Designing a minibinder against a uracil-DNA glycosylase

This site poses a mixed chemical problem: a surface rich in proline, alanine and methionine, with charged side chains and exposed backbone among them. A binder has to cover the nonpolar parts while satisfying the polar groups it takes away from water. The target is uracil-DNA glycosylase from Sphingomonadaceae, and the binder is a helical protein of 77 residues. All structures here are computed, and changes in binding come from a model's assessment of them, not from measurement.

Target sequence: MNWASGKDLIDELAGISLANVFNPYRDRCQLHDLPNAPAIRRSNMETIMDAGLAAGADELWVGLELGAKGGRRTGLPLTDEVNLQTCGEYWSSPALARATSGAPVKEETARFVWKAMNGRAGRVFFWNAFPFHTHGPDGIKNRGHTPAEFACMPPILPWLVDALGVERIVALGRPAERALSRMRMPSRYVRHPGRGGGELFLKSI

Starting binder: MSLEELLREVNALYKRLKRLREELERAKRRSDSGSSSSDSADEIARIARELEDVDPMYNSLMYRAVMLRRRQRRERR

Here is the predicted structure of the unmutated complex.
Amino acid sequence: MNWASGKDLIDELAGISLANVFNPYRDRCQLHDLPNAPAIRRSNMETIMDAGLAAGADELWVGLELGAKGGRRTGLPLTDEVNLQTCGEYWSSPALARATSGAPVKEETARFVWKAMNGRAGRVFFWNAFPFHTHGPDGIKNRGHTPAEFACMPPILPWLVDALGVERIVALGRPAERALSRMRMPSRYVRHPGRGGGELFLKSI
Amino acid sequence: MSLEELLREVNALYKRLKRLREELERAKRRSDSGSSSSDSADEIARIARELEDVDPMYNSLMYRAVMLRRRQRRERR
Repeated sequence: MNWASGKDLIDELAGISLANVFNPYRDRCQLHDLPNAPAIRRSNMETIMDAGLAAGADELWVGLELGAKGGRRTGLPLTDEVNLQTCGEYWSSPALARATSGAPVKEETARFVWKAMNGRAGRVFFWNAFPFHTHGPDGIKNRGHTPAEFACMPPILPWLVDALGVERIVALGRPAERALSRMRMPSRYVRHPGRGGGELFLKSI
Repeated sequence: MSLEELLREVNALYKRLKRLREELERAKRRSDSGSSSSDSADEIARIARELEDVDPMYNSLMYRAVMLRRRQRRERR
């Protein structure tokens, strides 16, 4: 079970369709997405994945799922539109692009994650236990994935640990920690930076 | 358990997951075609529970194989 490139992995993810799950590599939101938004998000994630495969990472930071204001729009875990340039600079990958129209949207989680990255020693790669955005029937409100939805994903987390040479896994929030624990993958828990947790996150990360 | 044994078990679980996913898709298609909703819901729920059981085992064994391989490589130095 090996993906040879970011393209191979993202192609497999782009093939997944689940009810009330927004797959940013396949789906287009009528409200804000450019006509080619899925292709842009695929290119963003393929680029970052290939950079990670080439450079490796010391830590893997794992959230639960893509946020509506962050990775749903950018295709990048823990990364919102206002941090696309910062992410590109971090990975020496200047071609990361917006997939949406209008003013860039900020996500509290991404703000604190990228603040924590400033001046940080070692390399960090970002991921989520569930690599898509789950929502209610109205298509917008975050919910949380089910174990059956998770089982439809390929086994990316163990593969990332191997392929990137990850030494430490950090769980951002209790739901992410529980997902890793179900797979018997050890992690260090930190307070999730969203919903007012940002300063506690910065102190413990 | 040896690395070779772990990798054989990982492959076996991968194949089982693939079959369960295919079975789930077939069950969903039968439900969409007008089969009894009670029987279809029971079948879908059964397959979903199997997926929930198998998937964590697959990820766990894969992770164990990764870590065992690293330990063996470090011991060869």

Each trial mutates the baseline, the best design so far, which is initially the starting binder. Residues numbered above 77 belong to the target, and lower numbers belong to the binder unless stated otherwise.

1. Q: What happens with asparagine in place of Tyr58 and leucine in place of Arg70? A: The variant is far less likely to bind, by the model, and is discarded. In the baseline, Tyr58 rests on Pro155, while Arg70 hydrogen-bonds to the backbone of Val161 and Val166. Leucine's side chain cannot make such bonds, a plausible cost, but the variant has no reliable placement and either mutation could be responsible.

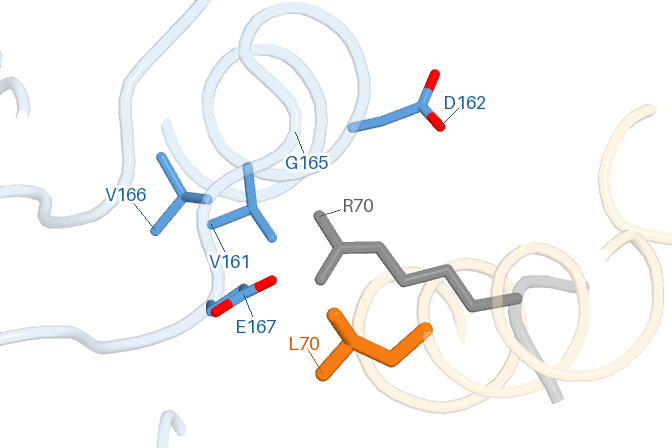
Leucine in place of Arg70 near the target's Val161 and Val166, with the old side chain gray, the new one orange and target residues blue. These views use one predicted model apiece and draw its polar contacts as dashes; the text follows the consensus of the predictions, so the two can differ.

2. Q: How does aspartate in place of Glu52 fare? A: It is expected to reduce affinity, so glutamate stays. Glu52, in the second helix, lies against Pro147 and Ala148. The shorter aspartate loses Ala148 but gains a salt bridge and a backbone hydrogen bond with Arg182. These contacts do not readily explain the decline.

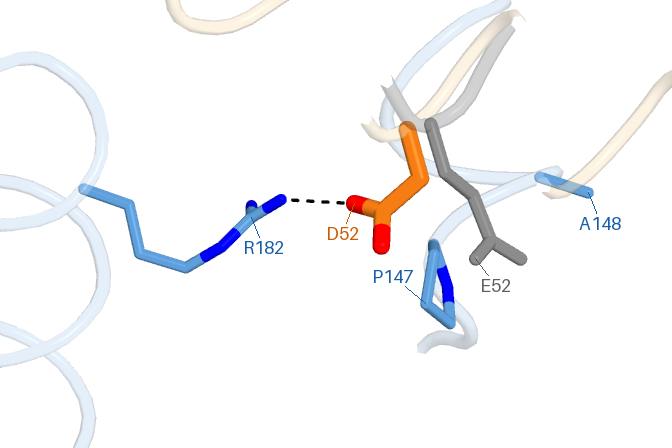
Aspartate in place of Glu52, with the target's Pro147, Ala148 and Arg182.

3. Q: What about methionine in place of Glu52 and tyrosine in place of Val66? A: This is a much poorer predicted binder, and the model cannot position it with confidence. One mutation removes the charge beside Pro147, and the other puts a large ring where valine meets Asp162. Their effects cannot be separated, and neither is kept.

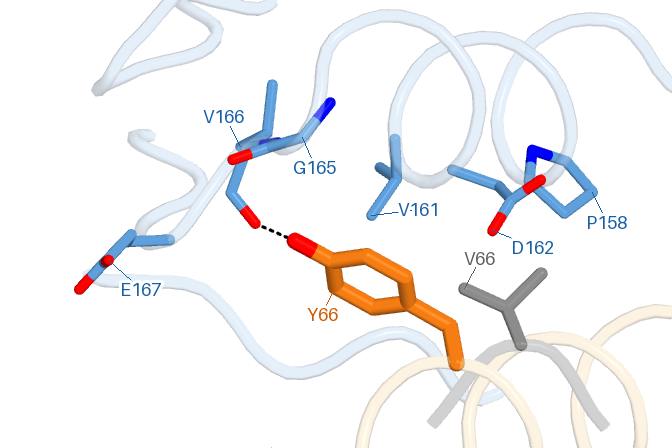
Tyrosine in place of Val66, near the target's Pro158, Val161 and Asp162.

4. Q: What does valine in place of Tyr58 do? A: Predicted affinity is about the same, and the baseline stands. Valine touches Pro155 as the ring does, suggesting that a smaller nonpolar group suffices. Elsewhere, Tyr14 gains contacts with Pro154 and Pro155, while Pro56 loses Arg182 and Glu52 loses Ala148.

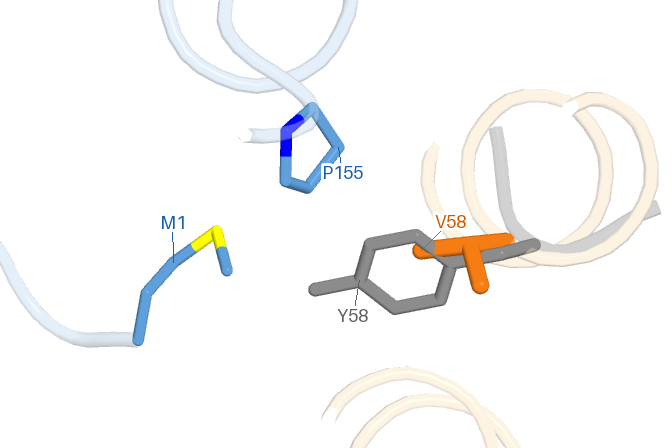
Valine in place of Tyr58, with the target's Met1 and Pro155.

5. Q: What follows from tyrosine in place of Pro56 and glutamine in place of Asn59? A: The pair is expected to enhance affinity and becomes the baseline. Proline touches only Arg182, whereas tyrosine also reaches Phe150 and Met183. Glutamine keeps asparagine's contacts with Pro155, Pro158 and Met183, and Glu52 gains a salt bridge to Arg182. Broader nonpolar coverage and removing a proline from the helix may both help, though neither mutation is tested alone.

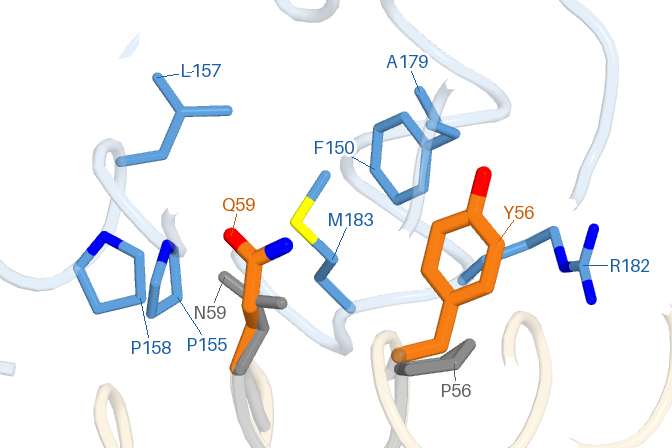
Tyrosine in place of Pro56 and glutamine in place of Asn59, with the target's Phe150, Pro155, Arg182 and Met183.

6. Q: How does the model treat tyrosine in place of Arg21? A: Binding becomes far less likely in the model, so arginine remains. From the first helix, Arg21 hydrogen-bonds to the backbone of Ala151 and Met153 and touches Cys152. The variant has no dependable bound position, perhaps because a stiff ring cannot reproduce arginine's flexible reach and multiple hydrogen-bond donors.

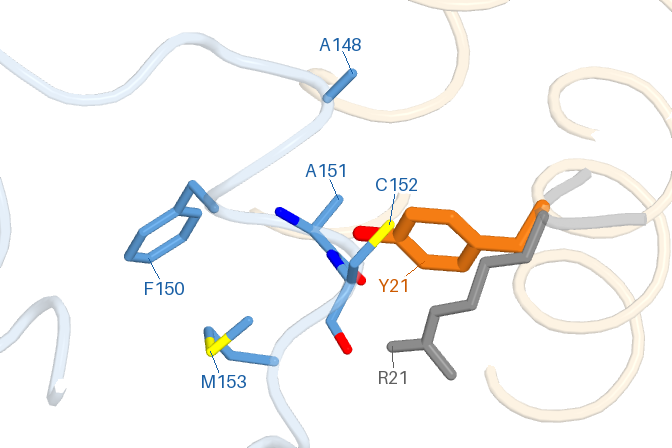
Tyrosine in place of Arg21, laid onto the baseline's pose beside the target's Ala151, Cys152 and Met153.

7. Q: On the present baseline, what does aspartate in place of Glu52 do? A: It is expected to reduce affinity sharply and is dropped. Both acids touch Pro147 and pair with Arg182, though Arg21 loses Cys152. A shorter chain may constrain the geometry, but the contacts leave the size of the drop unexplained.

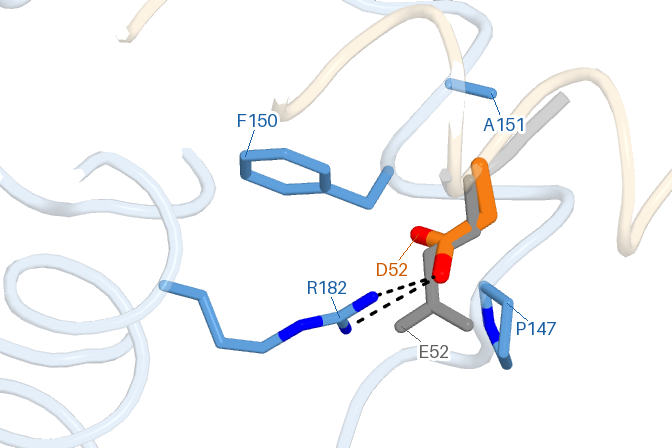
Aspartate in place of Glu52, with the target's Pro147, Phe150 and Arg182.

8. Q: And arginine in place of Glu43, together with aspartate in place of Glu52? A: The result is a far poorer predicted binder and is set aside. Position 43 makes no lasting target contact with either side chain. Asp52 keeps Pro147 and the Arg182 salt bridge, and Arg21 again loses Cys152. Given the previous trial, aspartate is the likelier cause.

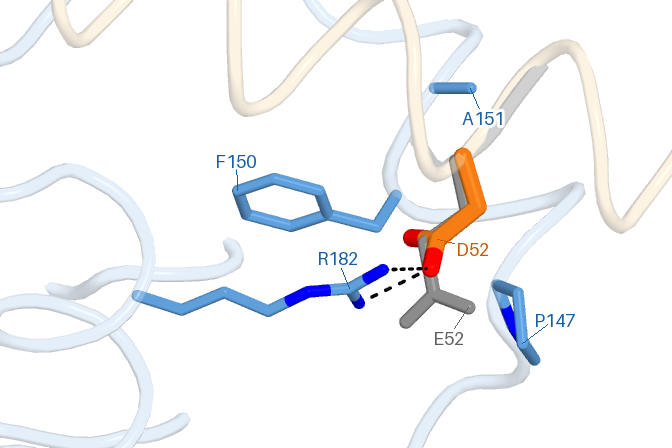
Aspartate in place of Glu52 in the double mutant, near the target's Pro147 and Arg182.

9. Q: What comes of tryptophan in place of Leu24 and serine in place of Asp55? A: This design is more likely to bind, by the model, and both mutations carry forward. In the first helix, tryptophan settles against Ala148, which leucine only grazes. Serine retains Phe150 and Ala151, possibly sparing the cost of holding a charge against nonpolar groups. Leu17 and Leu51 gain contacts with Ala151 and Ala148 respectively, while Arg21 loses its bond to Met153. The credit belongs to the pair.

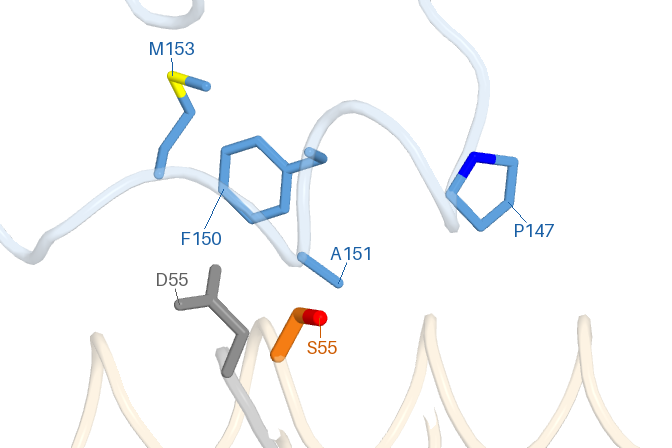
Serine in place of Asp55, with the target's Phe150 and Ala151.

10. Q: What is the effect of methionine in place of Ser60? A: Little change in affinity is expected, and serine stays. Methionine keeps the contacts with Met183 and Arg184 but gives up serine's hydrogen bond to the Met183 backbone. That bond appears dispensable.

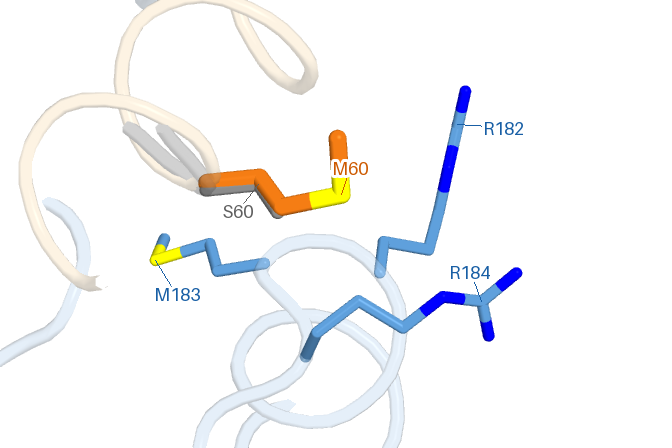
Methionine in place of Ser60, with the target's Met183 and Arg184.

11. Q: What about lysine in place of Trp24 and tyrosine in place of Arg73? A: The variant is about as likely to bind, by the model, and is not adopted. Tryptophan's contact with Ala148 and arginine's salt bridge to Asp162 both disappear, and neither replacement holds on to the target. Neither interaction seems essential, though Glu52 regaining Ala148 may compensate.

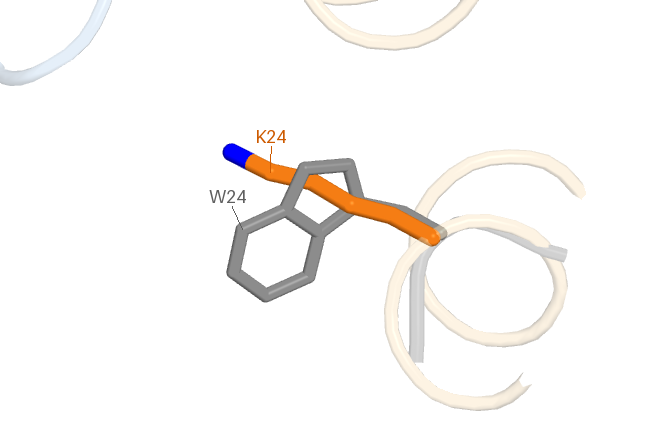
Lysine in place of Trp24, with the old binder laid onto the new pose and no target residue near enough to draw.

12. Q: How do glycine in place of Ser55 and histidine in place of Tyr56 fare? A: They make a poorer predicted binder and are not kept. Glycine loses Phe150 and Ala151, and the smaller histidine ring keeps Phe150 and Arg182 but misses Ala179 and Met183. Reduced coverage is a plausible cause, as is glycine's tendency to loosen helices.

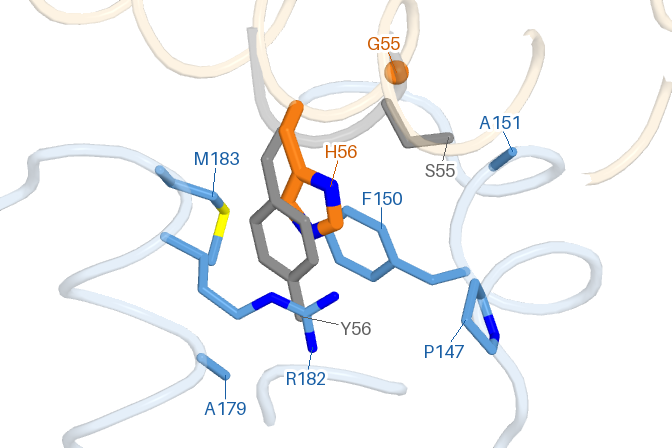
Glycine in place of Ser55 and histidine in place of Tyr56, with the target's Phe150, Ala151, Arg182 and Met183.

13. Q: What happens with lysine in place of Tyr56? A: A large loss of affinity is predicted, so tyrosine stays. Lysine gives up Phe150, Ala179 and Met183 and brings a positive charge close to Arg182, whose salt bridge with Glu52 disappears. Lost packing and charge repulsion probably act together.

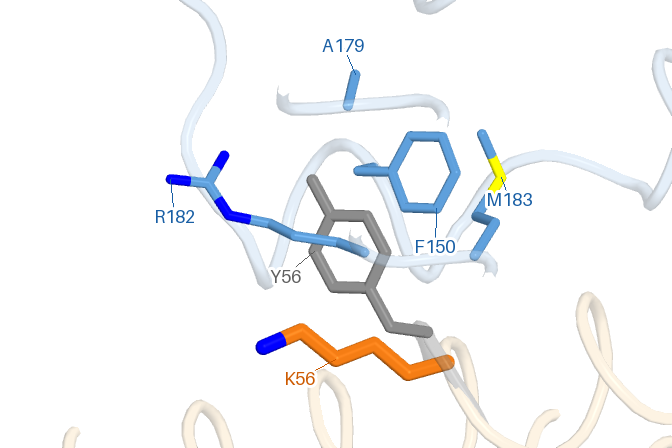
Lysine in place of Tyr56, with the target's Phe150, Ala179, Arg182 and Met183.

14. Q: What do tyrosine in place of Ser60 and lysine in place of Arg73 do? A: They are expected to reduce affinity, and the baseline holds. Tyr60 touches Met183 and Arg184 without serine's hydrogen bond, and Lys73 lacks the Asp162 salt bridge. Both losses are tolerated in earlier trials, so the ring's bulk may matter, especially as Tyr63 loses Val161. The cause remains uncertain.

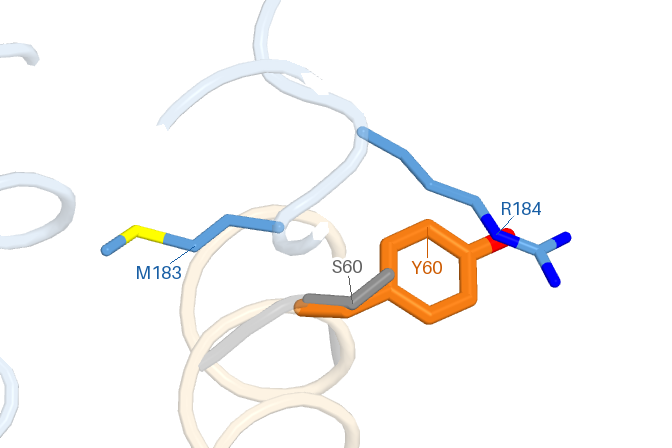
Tyrosine in place of Ser60, with the target's Met183 and Arg184.

15. Q: What results from tyrosine in place of Glu52? A: The design is less likely to bind, by the model, and glutamate is retained. The ring still touches Pro147 and Arg182 but cannot form the salt bridge. Since aspartate also falls short, this position seems to need both glutamate's charge and its length.

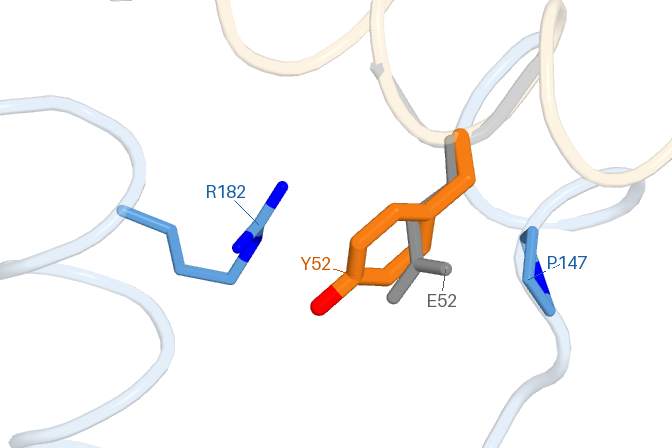
Tyrosine in place of Glu52, with the target's Pro147 and Arg182.

16. Q: What does alanine in place of Met62 do? A: It yields a better predicted binder, which becomes the baseline. Alanine keeps the contacts with Pro155 and Pro158, and nearby Gln59 gains hydrogen bonds to the backbone of Met153 and Pro154. The smaller side chain may let the helix sit more snugly against this loop.

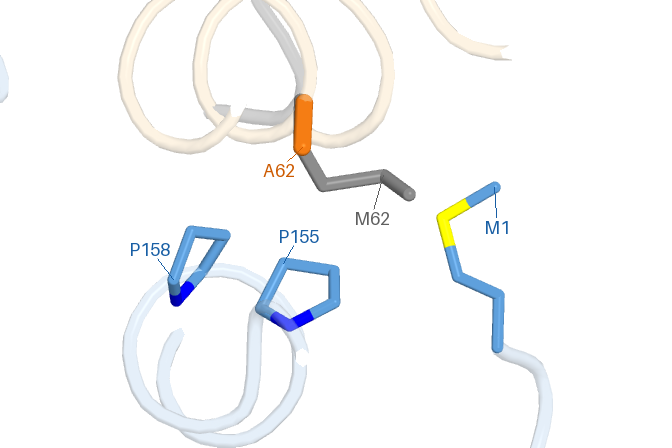
Alanine in place of Met62, with the target's Met1, Pro155 and Pro158.

17. Q: What about aspartate in place of Ser55 and threonine in place of Arg70? A: The pair is expected to reduce affinity greatly and is discarded. Aspartate still touches Phe150 and Ala151, but threonine loses the backbone bonds to Val161 and Val166, and the binder shifts on the target. A charge on a nonpolar patch and a lost anchor could each contribute.

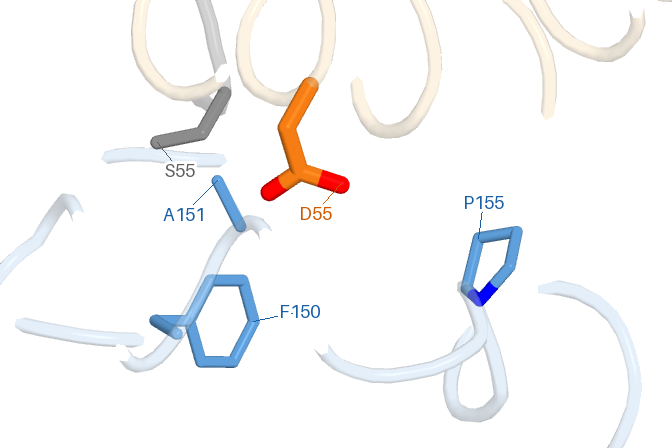
Aspartate in place of Ser55, with the target's Phe150, Ala151 and Pro155.

18. Q: How do glutamate in place of Asp53 and alanine in place of Ser60 fare? A: Predicted affinity is essentially unchanged, and the baseline stays. Asp53 only brushes Arg182, and glutamate makes no lasting contact. Alanine still touches Met183 and Arg184, again suggesting that serine's hydrogen bond is optional.

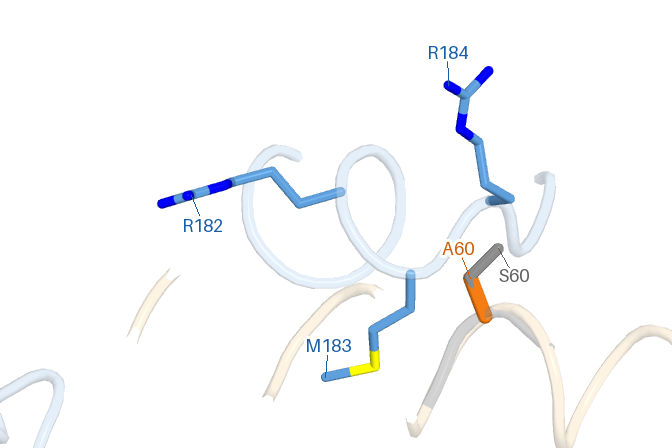
Alanine in place of Ser60, with the target's Arg182, Met183 and Arg184.

The best design comes from trial 16 and carries Trp24, Ser55, Tyr56, Gln59 and Ala62. It is a far better predicted binder than the start, with a confidently modelled interface.

Final binder: MSLEELLREVNALYKRLKRLREEWERAKRRSDSGSSSSDSADEIARIARELEDVSYMYQSLAYRAVMLRRRQRRERR

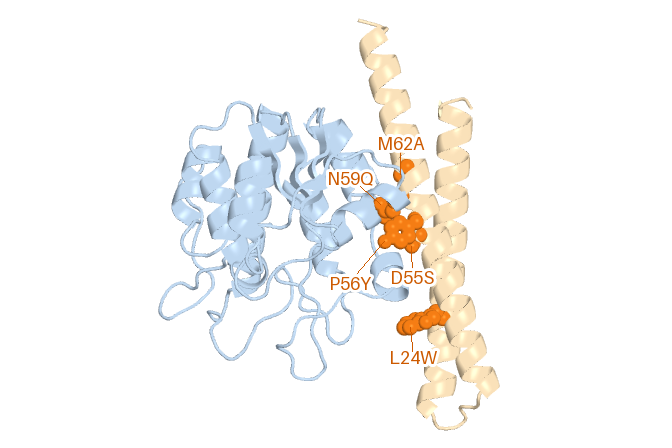
The final complex, with the target pale blue, the binder pale orange and side chains that differ from the start as orange spheres.

The predictions favor a second helix that covers the target's nonpolar surface: tyrosine at 56 over Phe150, Ala179 and Met183, glutamate at 52 beside Arg182, and a small side chain at 62 against Pro155 and Pro158. Serine at 55 and glutamine at 59 fit this arrangement, although each arrives with another mutation. Arg21 appears to anchor the binder to the target's backbone, and Arg70 may do likewise, though it is never changed alone. Tyr63 on Val161, Met185 and Pro186, and the salt bridges from Arg69 to Asp162 and Arg74 to Glu167, extend the interface but are untested. Positions 24, 58, 60 and 73 tolerate some substitutions. The model disfavors lysine at 56, aspartate or tyrosine at 52 and tyrosine at 21, and, less certainly, glycine or aspartate at 55 and a bulky ring at 60 or 66.